A lysine on one of the target's helices sits at the center of this site, where the starting antibody Fv surrounds it with aromatic rings and an aspartate. The target is a bacterial 4'-phosphopantetheinyl transferase domain-containing protein. Every structure and binding verdict here comes from computation, not experiment.

Target sequence: MEILGVGTDIEIINSFRAKPYDGHKVLYNKIFSKAEISYCLNKNDSYASFAGKFCAKEAVIKAFKHTNLFDIISVEIINNANGEPEAFTNGNKLHCFLSISHTNDQALAFCVAYA

Starting design: VH: EVQLQESGPSLVKPSQTLSLTCSVTGDSITDYFWSWIRKFPGNKLEYMGYINVKGIAYYHPSLKSRISITRDTSKNQYYLQLNSVTTEDTATYYCARDDDPYWGQGTSVTVSS VL: DIVLTQSPATLSVTPGDSVSLSCRASQSVDRVLHWYQQKSHESPRLLIKYAKKLESGIPSRFSGSGSGTDFTLSINSVETEDFGMYFCQQGYGNHYTFGGGTKLEIK

Numbering is sequential along each chain. Binder residues are marked VH or VL, and unmarked residues, including that lysine, Lys34, belong to the target.

Variant VH Y50N has lower predicted affinity than the starting design. VH Tyr50, in CDR-H2, lies against Lys34, and with asparagine there the complex cannot be modelled confidently. A small amide probably cannot replace a ring's cover over the lysine's hydrocarbon stem.

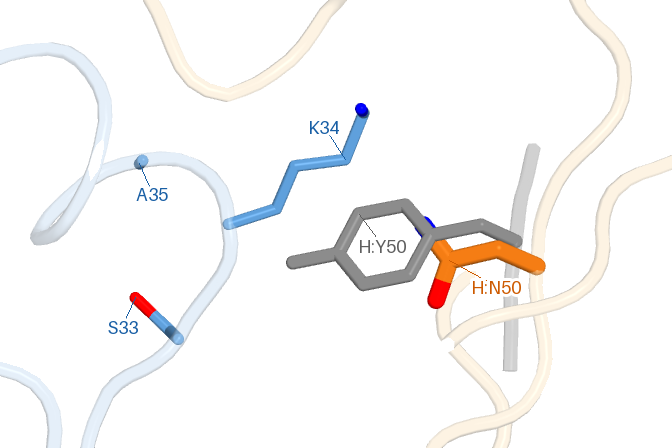
VH Y50N beside Ser33, Lys34 and Ala35, with the old side chain gray, the new one orange and target residues blue. Throughout, dashed lines are the polar contacts of just the one model drawn; the text follows the consensus of the predictions, so the two can differ.

VH Y32S + VH F33Q is predicted to disfavor complex formation. In CDR-H1, VH Tyr32 rests on Val26, while VH Phe33 spans Asn29, Ser33, Lys34 and Ile37. No reliable pose emerges with the polar replacements. Lost aromatic packing is a plausible cause, though the two edits cannot be separated.

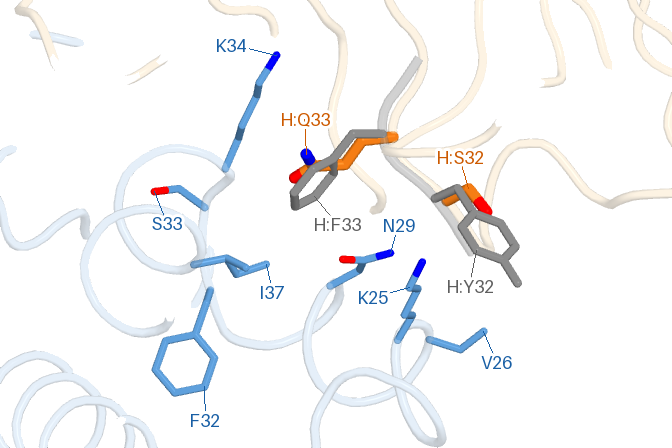
VH Y32S + VH F33Q, overlaid on the earlier pose, near Val26, Asn29, Lys34 and Ile37.

VH V53T + VH Y58R is flagged as probably looser in the model. In CDR-H2, VH Val53 contacts Asn29 and Lys30, and VH Tyr58 grazes Ile73 and Glu76. Arginine could in principle pair with that glutamate, but the variant's placement is too uncertain to show this or to implicate either edit.

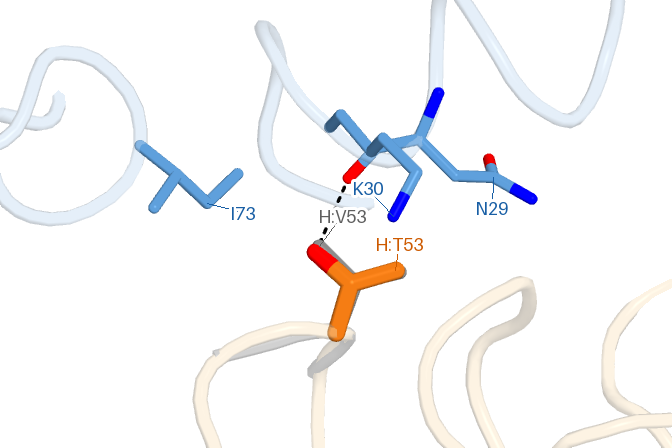
VH V53T near Asn29, Lys30 and Ile73.

VH D31N probably leaves the binder binding about as tightly, by prediction. Either side chain at this CDR-H1 position packs against Val26, and a backbone hydrogen bond to Asn29 persists. Neither contact needs a charge, which may explain the tolerance. The starting design remains the working design.

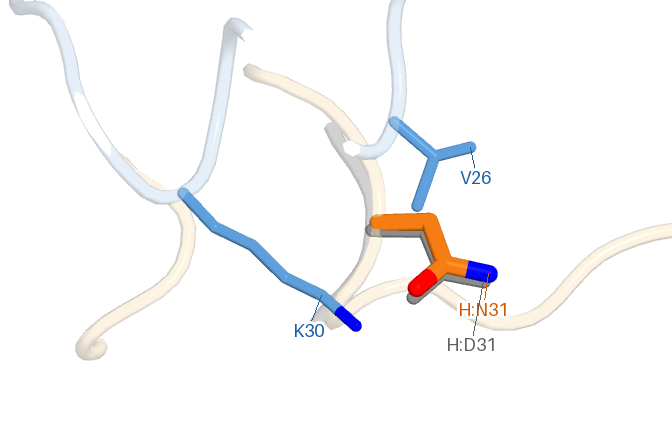
VH D31N next to Val26 and Lys30.

Variant VH V53T + VL Y96N has higher predicted affinity than the working design. VH Thr53 keeps valine's branched shape and its packing on Asn29 and Lys30, and adds a hydrogen bond to the Asn29 backbone. In CDR-L3, VL Asn96 largely gives up the tyrosine's contact with Lys34, while VL Asn94 gains a hydrogen bond to Glu76. Either new bond could contribute, and both edits carry forward. Threonine's presence here suggests that VH Y58R was the liability in the earlier pairing.

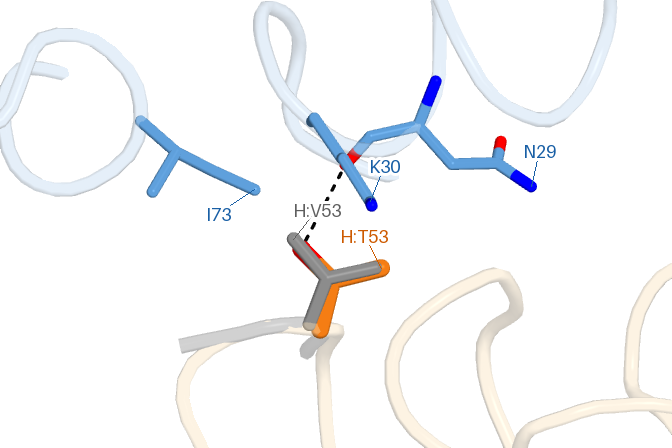
VH V53T with Asn29, Lys30 and Ile73.

VH F33I + VL G91A is predicted to strongly disfavor complex formation, and it yields no dependable pose. Isoleucine is hydrophobic but lacks the flat face that VH Phe33 lays across Asn29, Ser33, Lys34 and Ile37. VL Gly91, in CDR-L3, now only brushes Ser38, but may have no room for a methyl group. Either could account for the result.

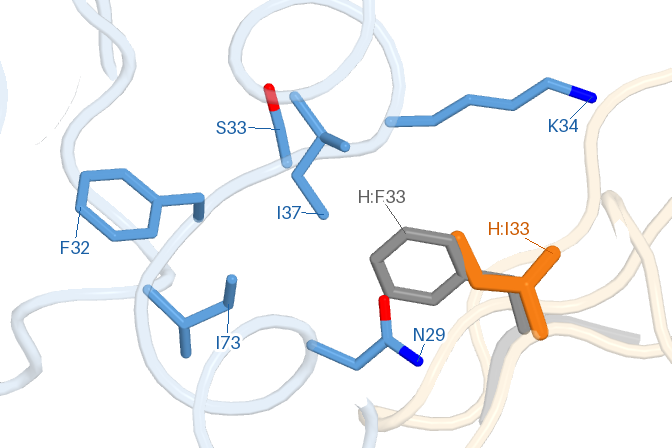
VH F33I among Asn29, Ser33, Lys34 and Ile37.

VH D98S + VL D30R is flagged as probably far looser in the model. VH Asp98, in CDR-H3, forms a salt bridge with Lys34, and VL Asp30, in CDR-L1, packs against and hydrogen-bonds to Asn42. The variant has no trustworthy placement. Removing two acids and adding a base plausibly suits this lysine-rich surface poorly.

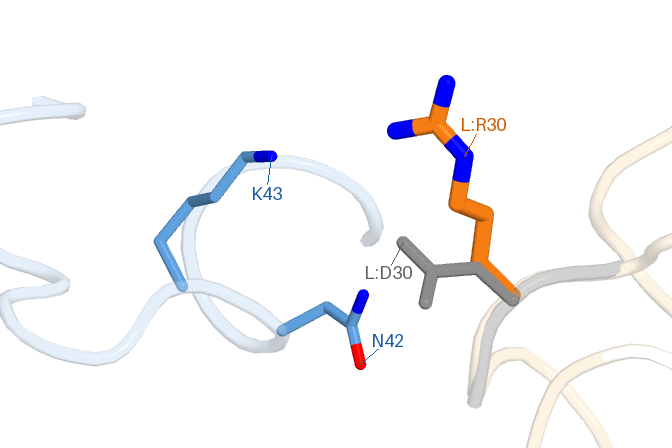
VL D30R, overlaid on the earlier pose, beside Asn42 and Lys43.

VH R97F + VL G91Y probably leaves the binder binding much less tightly, by prediction. VH Arg97, in CDR-H3, has no steady target contact, and VL Gly91 only skims Ser38, so lost contacts do not explain the unresolved pose. The arginine may support its loop, or the tyrosine may crowd the helix.

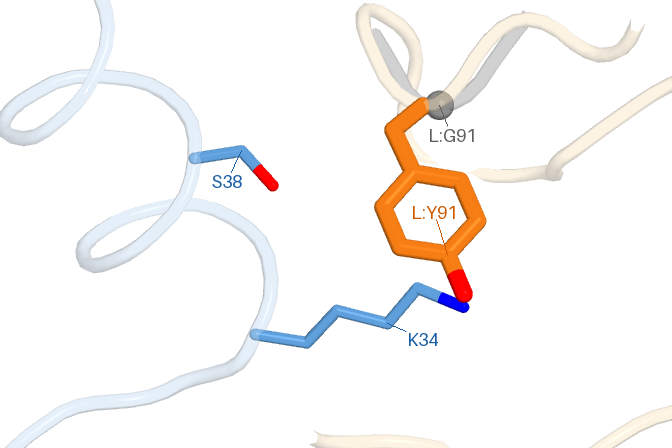
VL G91Y, overlaid on the earlier pose, near Lys34 and Ser38.

Variant VH Y32R + VL H95P has higher predicted affinity than the working design. VH Arg32 retains the contact with Val26, extends it to Lys25 and hydrogen-bonds to Asn29, which may outweigh the like charge of Lys25. VL position 95 makes no steady target contact before or after, though proline could stiffen CDR-L3.

Elsewhere, VH Tyr50 gains a hydrogen bond to the Lys34 backbone and VL Lys53 a salt bridge with Asp22. VH Phe33 loses Ile37, and the hydrogen bonds from VH Tyr47 to Lys34 and VL Asn94 to Glu76 disappear. The credit cannot be divided, and both edits are kept.

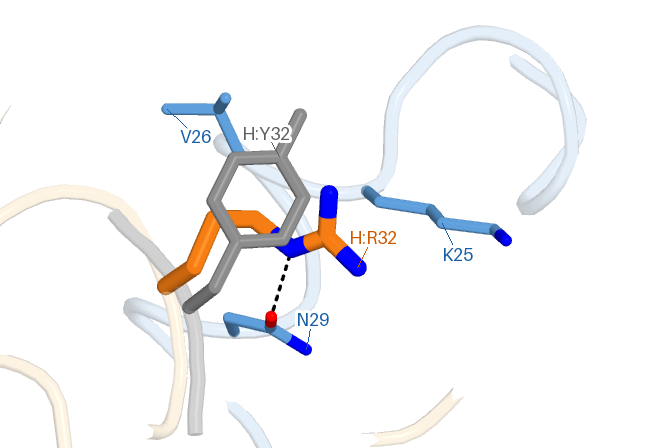
VH Y32R alongside Lys25, Val26 and Asn29.

VH K54A is predicted to favor complex formation. VH Lys54, in CDR-H2, pairs with Asp71 and packs against Ile73, whereas alanine hardly reaches Ile73. Those losses do not explain a gain, but VH Phe33 recovers its contact with Ile37. An exposed salt bridge can be worth little, and trimming the lysine may let the loops settle closer. The edit joins the working design.

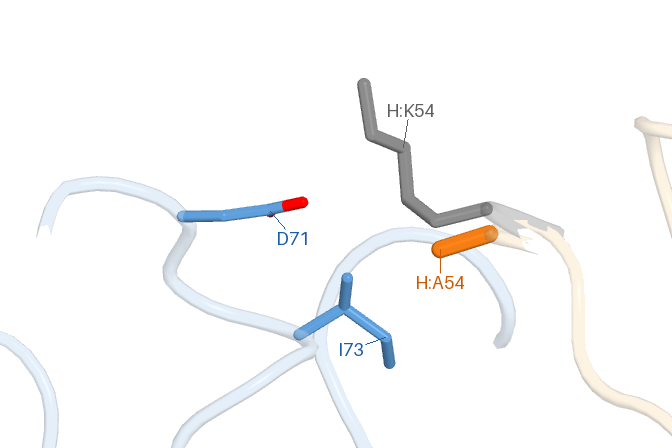
VH K54A near Asp71 and Ile73.

VH T30Y + VH F33Y is flagged as probably far looser in the model, which cannot place it confidently. VH Thr30 only grazes Lys30, and tyrosine adds considerable bulk there. VH Tyr33 keeps the ring but brings a hydroxyl into the close packing with Asn29, Ser33, Lys34 and Ile37. Crowding at either position is plausible.

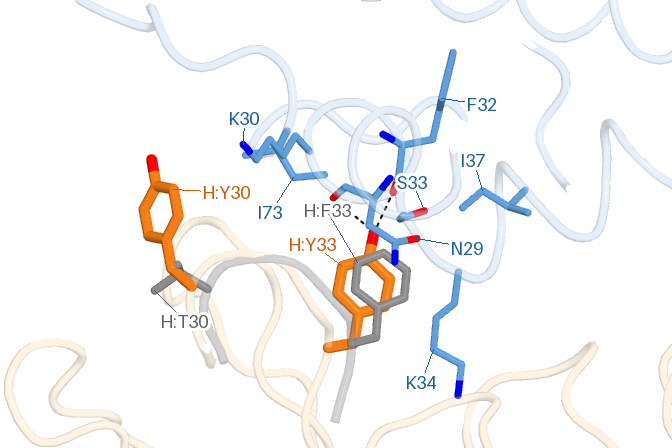
VH T30Y + VH F33Y near Asn29, Lys30, Lys34 and Ile37.

VH T30M + VH Y58W probably leaves the binder binding much less tightly, by prediction. The original side chains make only glancing contacts, VH Thr30 with Lys30 and VH Tyr58 with Ser33 and Glu76. Both replacements are larger, and no convincing pose results. Light contact need not mean spare room, though the cause is unclear.

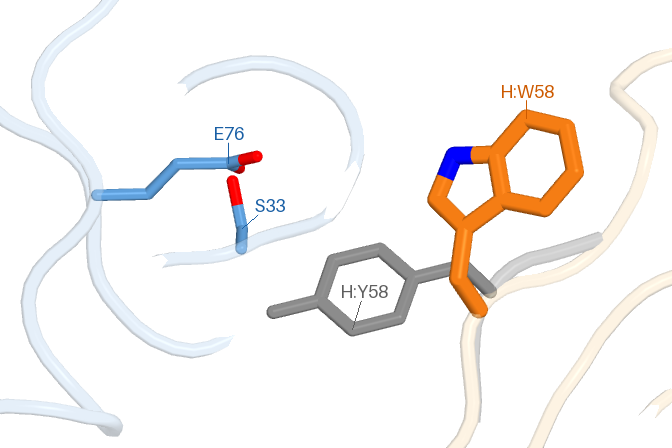
VH Y58W, overlaid on the earlier pose, beside Ser33 and Glu76.

Variant VH D98E + VL N96Y has higher predicted affinity than the working design. VH Glu98 preserves the packing and salt bridge with Lys34, with one more methylene of reach. VL Tyr96 restores the original ring against that lysine, which asparagine scarcely touches. An acid for the charged tip and a ring for the stem make chemical sense, although neither edit is tested alone. Both carry forward.

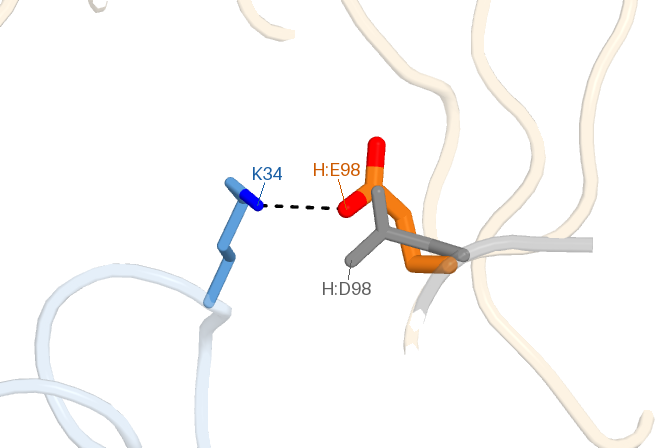
VH D98E next to Lys34.

VH Y50W + VH E98L is predicted to strongly disfavor complex formation. VH Tyr50 packs against Lys34 and hydrogen-bonds to its backbone, while VH Glu98 balances its charge. Tryptophan is bulkier and lacks the hydroxyl, and leucine cannot form a salt bridge. The lack of a reliable pose may reflect a lysine enclosed without its polar partners.

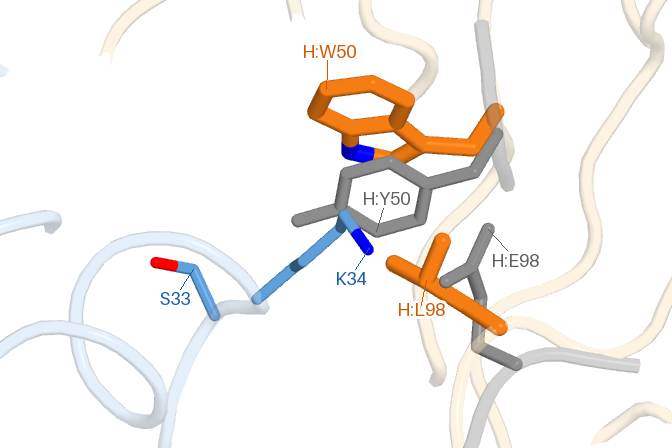
VH Y50W + VH E98L, overlaid on the earlier pose, around Ser33 and Lys34.

VH R32T + VH Y58D is flagged as probably far looser in the model. VH Thr32 still hydrogen-bonds to Asn29 but loses arginine's packing on Lys25 and Val26. VH Asp58 gives up the tyrosine's light contacts with Ser33, Ile73 and Glu76, and VH Asp99 no longer rests on Tyr21. Relief from the like charge near Lys25 apparently does not offset the combined losses.

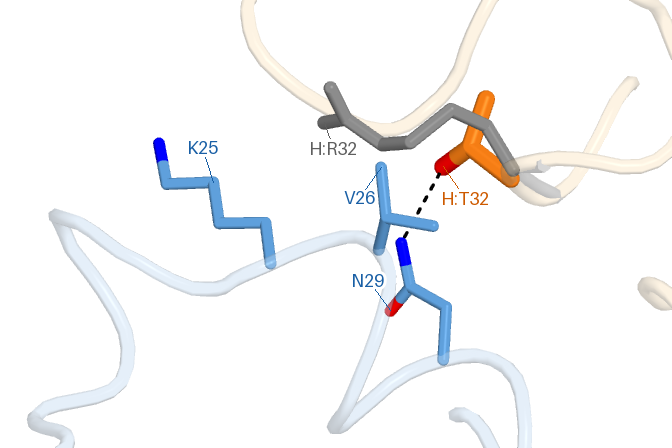
VH R32T near Lys25, Val26 and Asn29.

The best design overall carries VH Y32R + VH V53T + VH K54A + VH D98E + VL H95P. Its predicted binding is far better than the starting design's, and its interface is modelled with confidence.

Final design: VH: EVQLQESGPSLVKPSQTLSLTCSVTGDSITDRFWSWIRKFPGNKLEYMGYINTAGIAYYHPSLKSRISITRDTSKNQYYLQLNSVTTEDTATYYCAREDDPYWGQGTSVTVSS VL: DIVLTQSPATLSVTPGDSVSLSCRASQSVDRVLHWYQQKSHESPRLLIKYAKKLESGIPSRFSGSGSGTDFTLSINSVETEDFGMYFCQQGYGNPYTFGGGTKLEIK

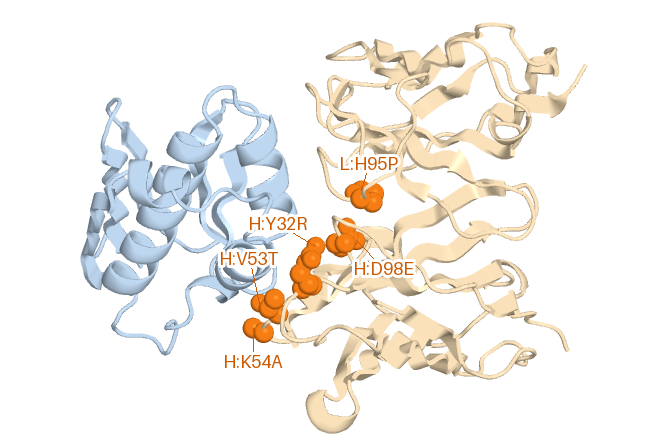
The final complex, with the target pale blue, the binder pale orange and side chains that differ from the start as orange spheres.

The predictions favor a binder built around Lys34, with an acid at VH 98, phenylalanine at VH 33 and tyrosines at VH 50 and VL 96. Along the helix bearing Lys25, Val26 and Asn29, they favor side chains that both pack and hydrogen-bond, as VH Arg32 and VH Thr53 do. Alanine is preferred to lysine at VH 54, while VH 31 accepts aspartate or asparagine. In the final model, VH Asp99 and VH Asp100 pair with Lys25, VL Lys53 pairs with Asp22, VL Tyr50 covers Ser38 and Leu41, and CDR-L1 holds Asn42.

The predictions argue against removing the acid that meets Lys34 or replacing VH Phe33 or VH Tyr50. They also discourage enlarging VH Thr30 or VL Gly91 and replacing VH Tyr58, despite the light contacts at those positions. Except for VH Tyr50, these cautions rest on paired edits and are less certain for any single residue.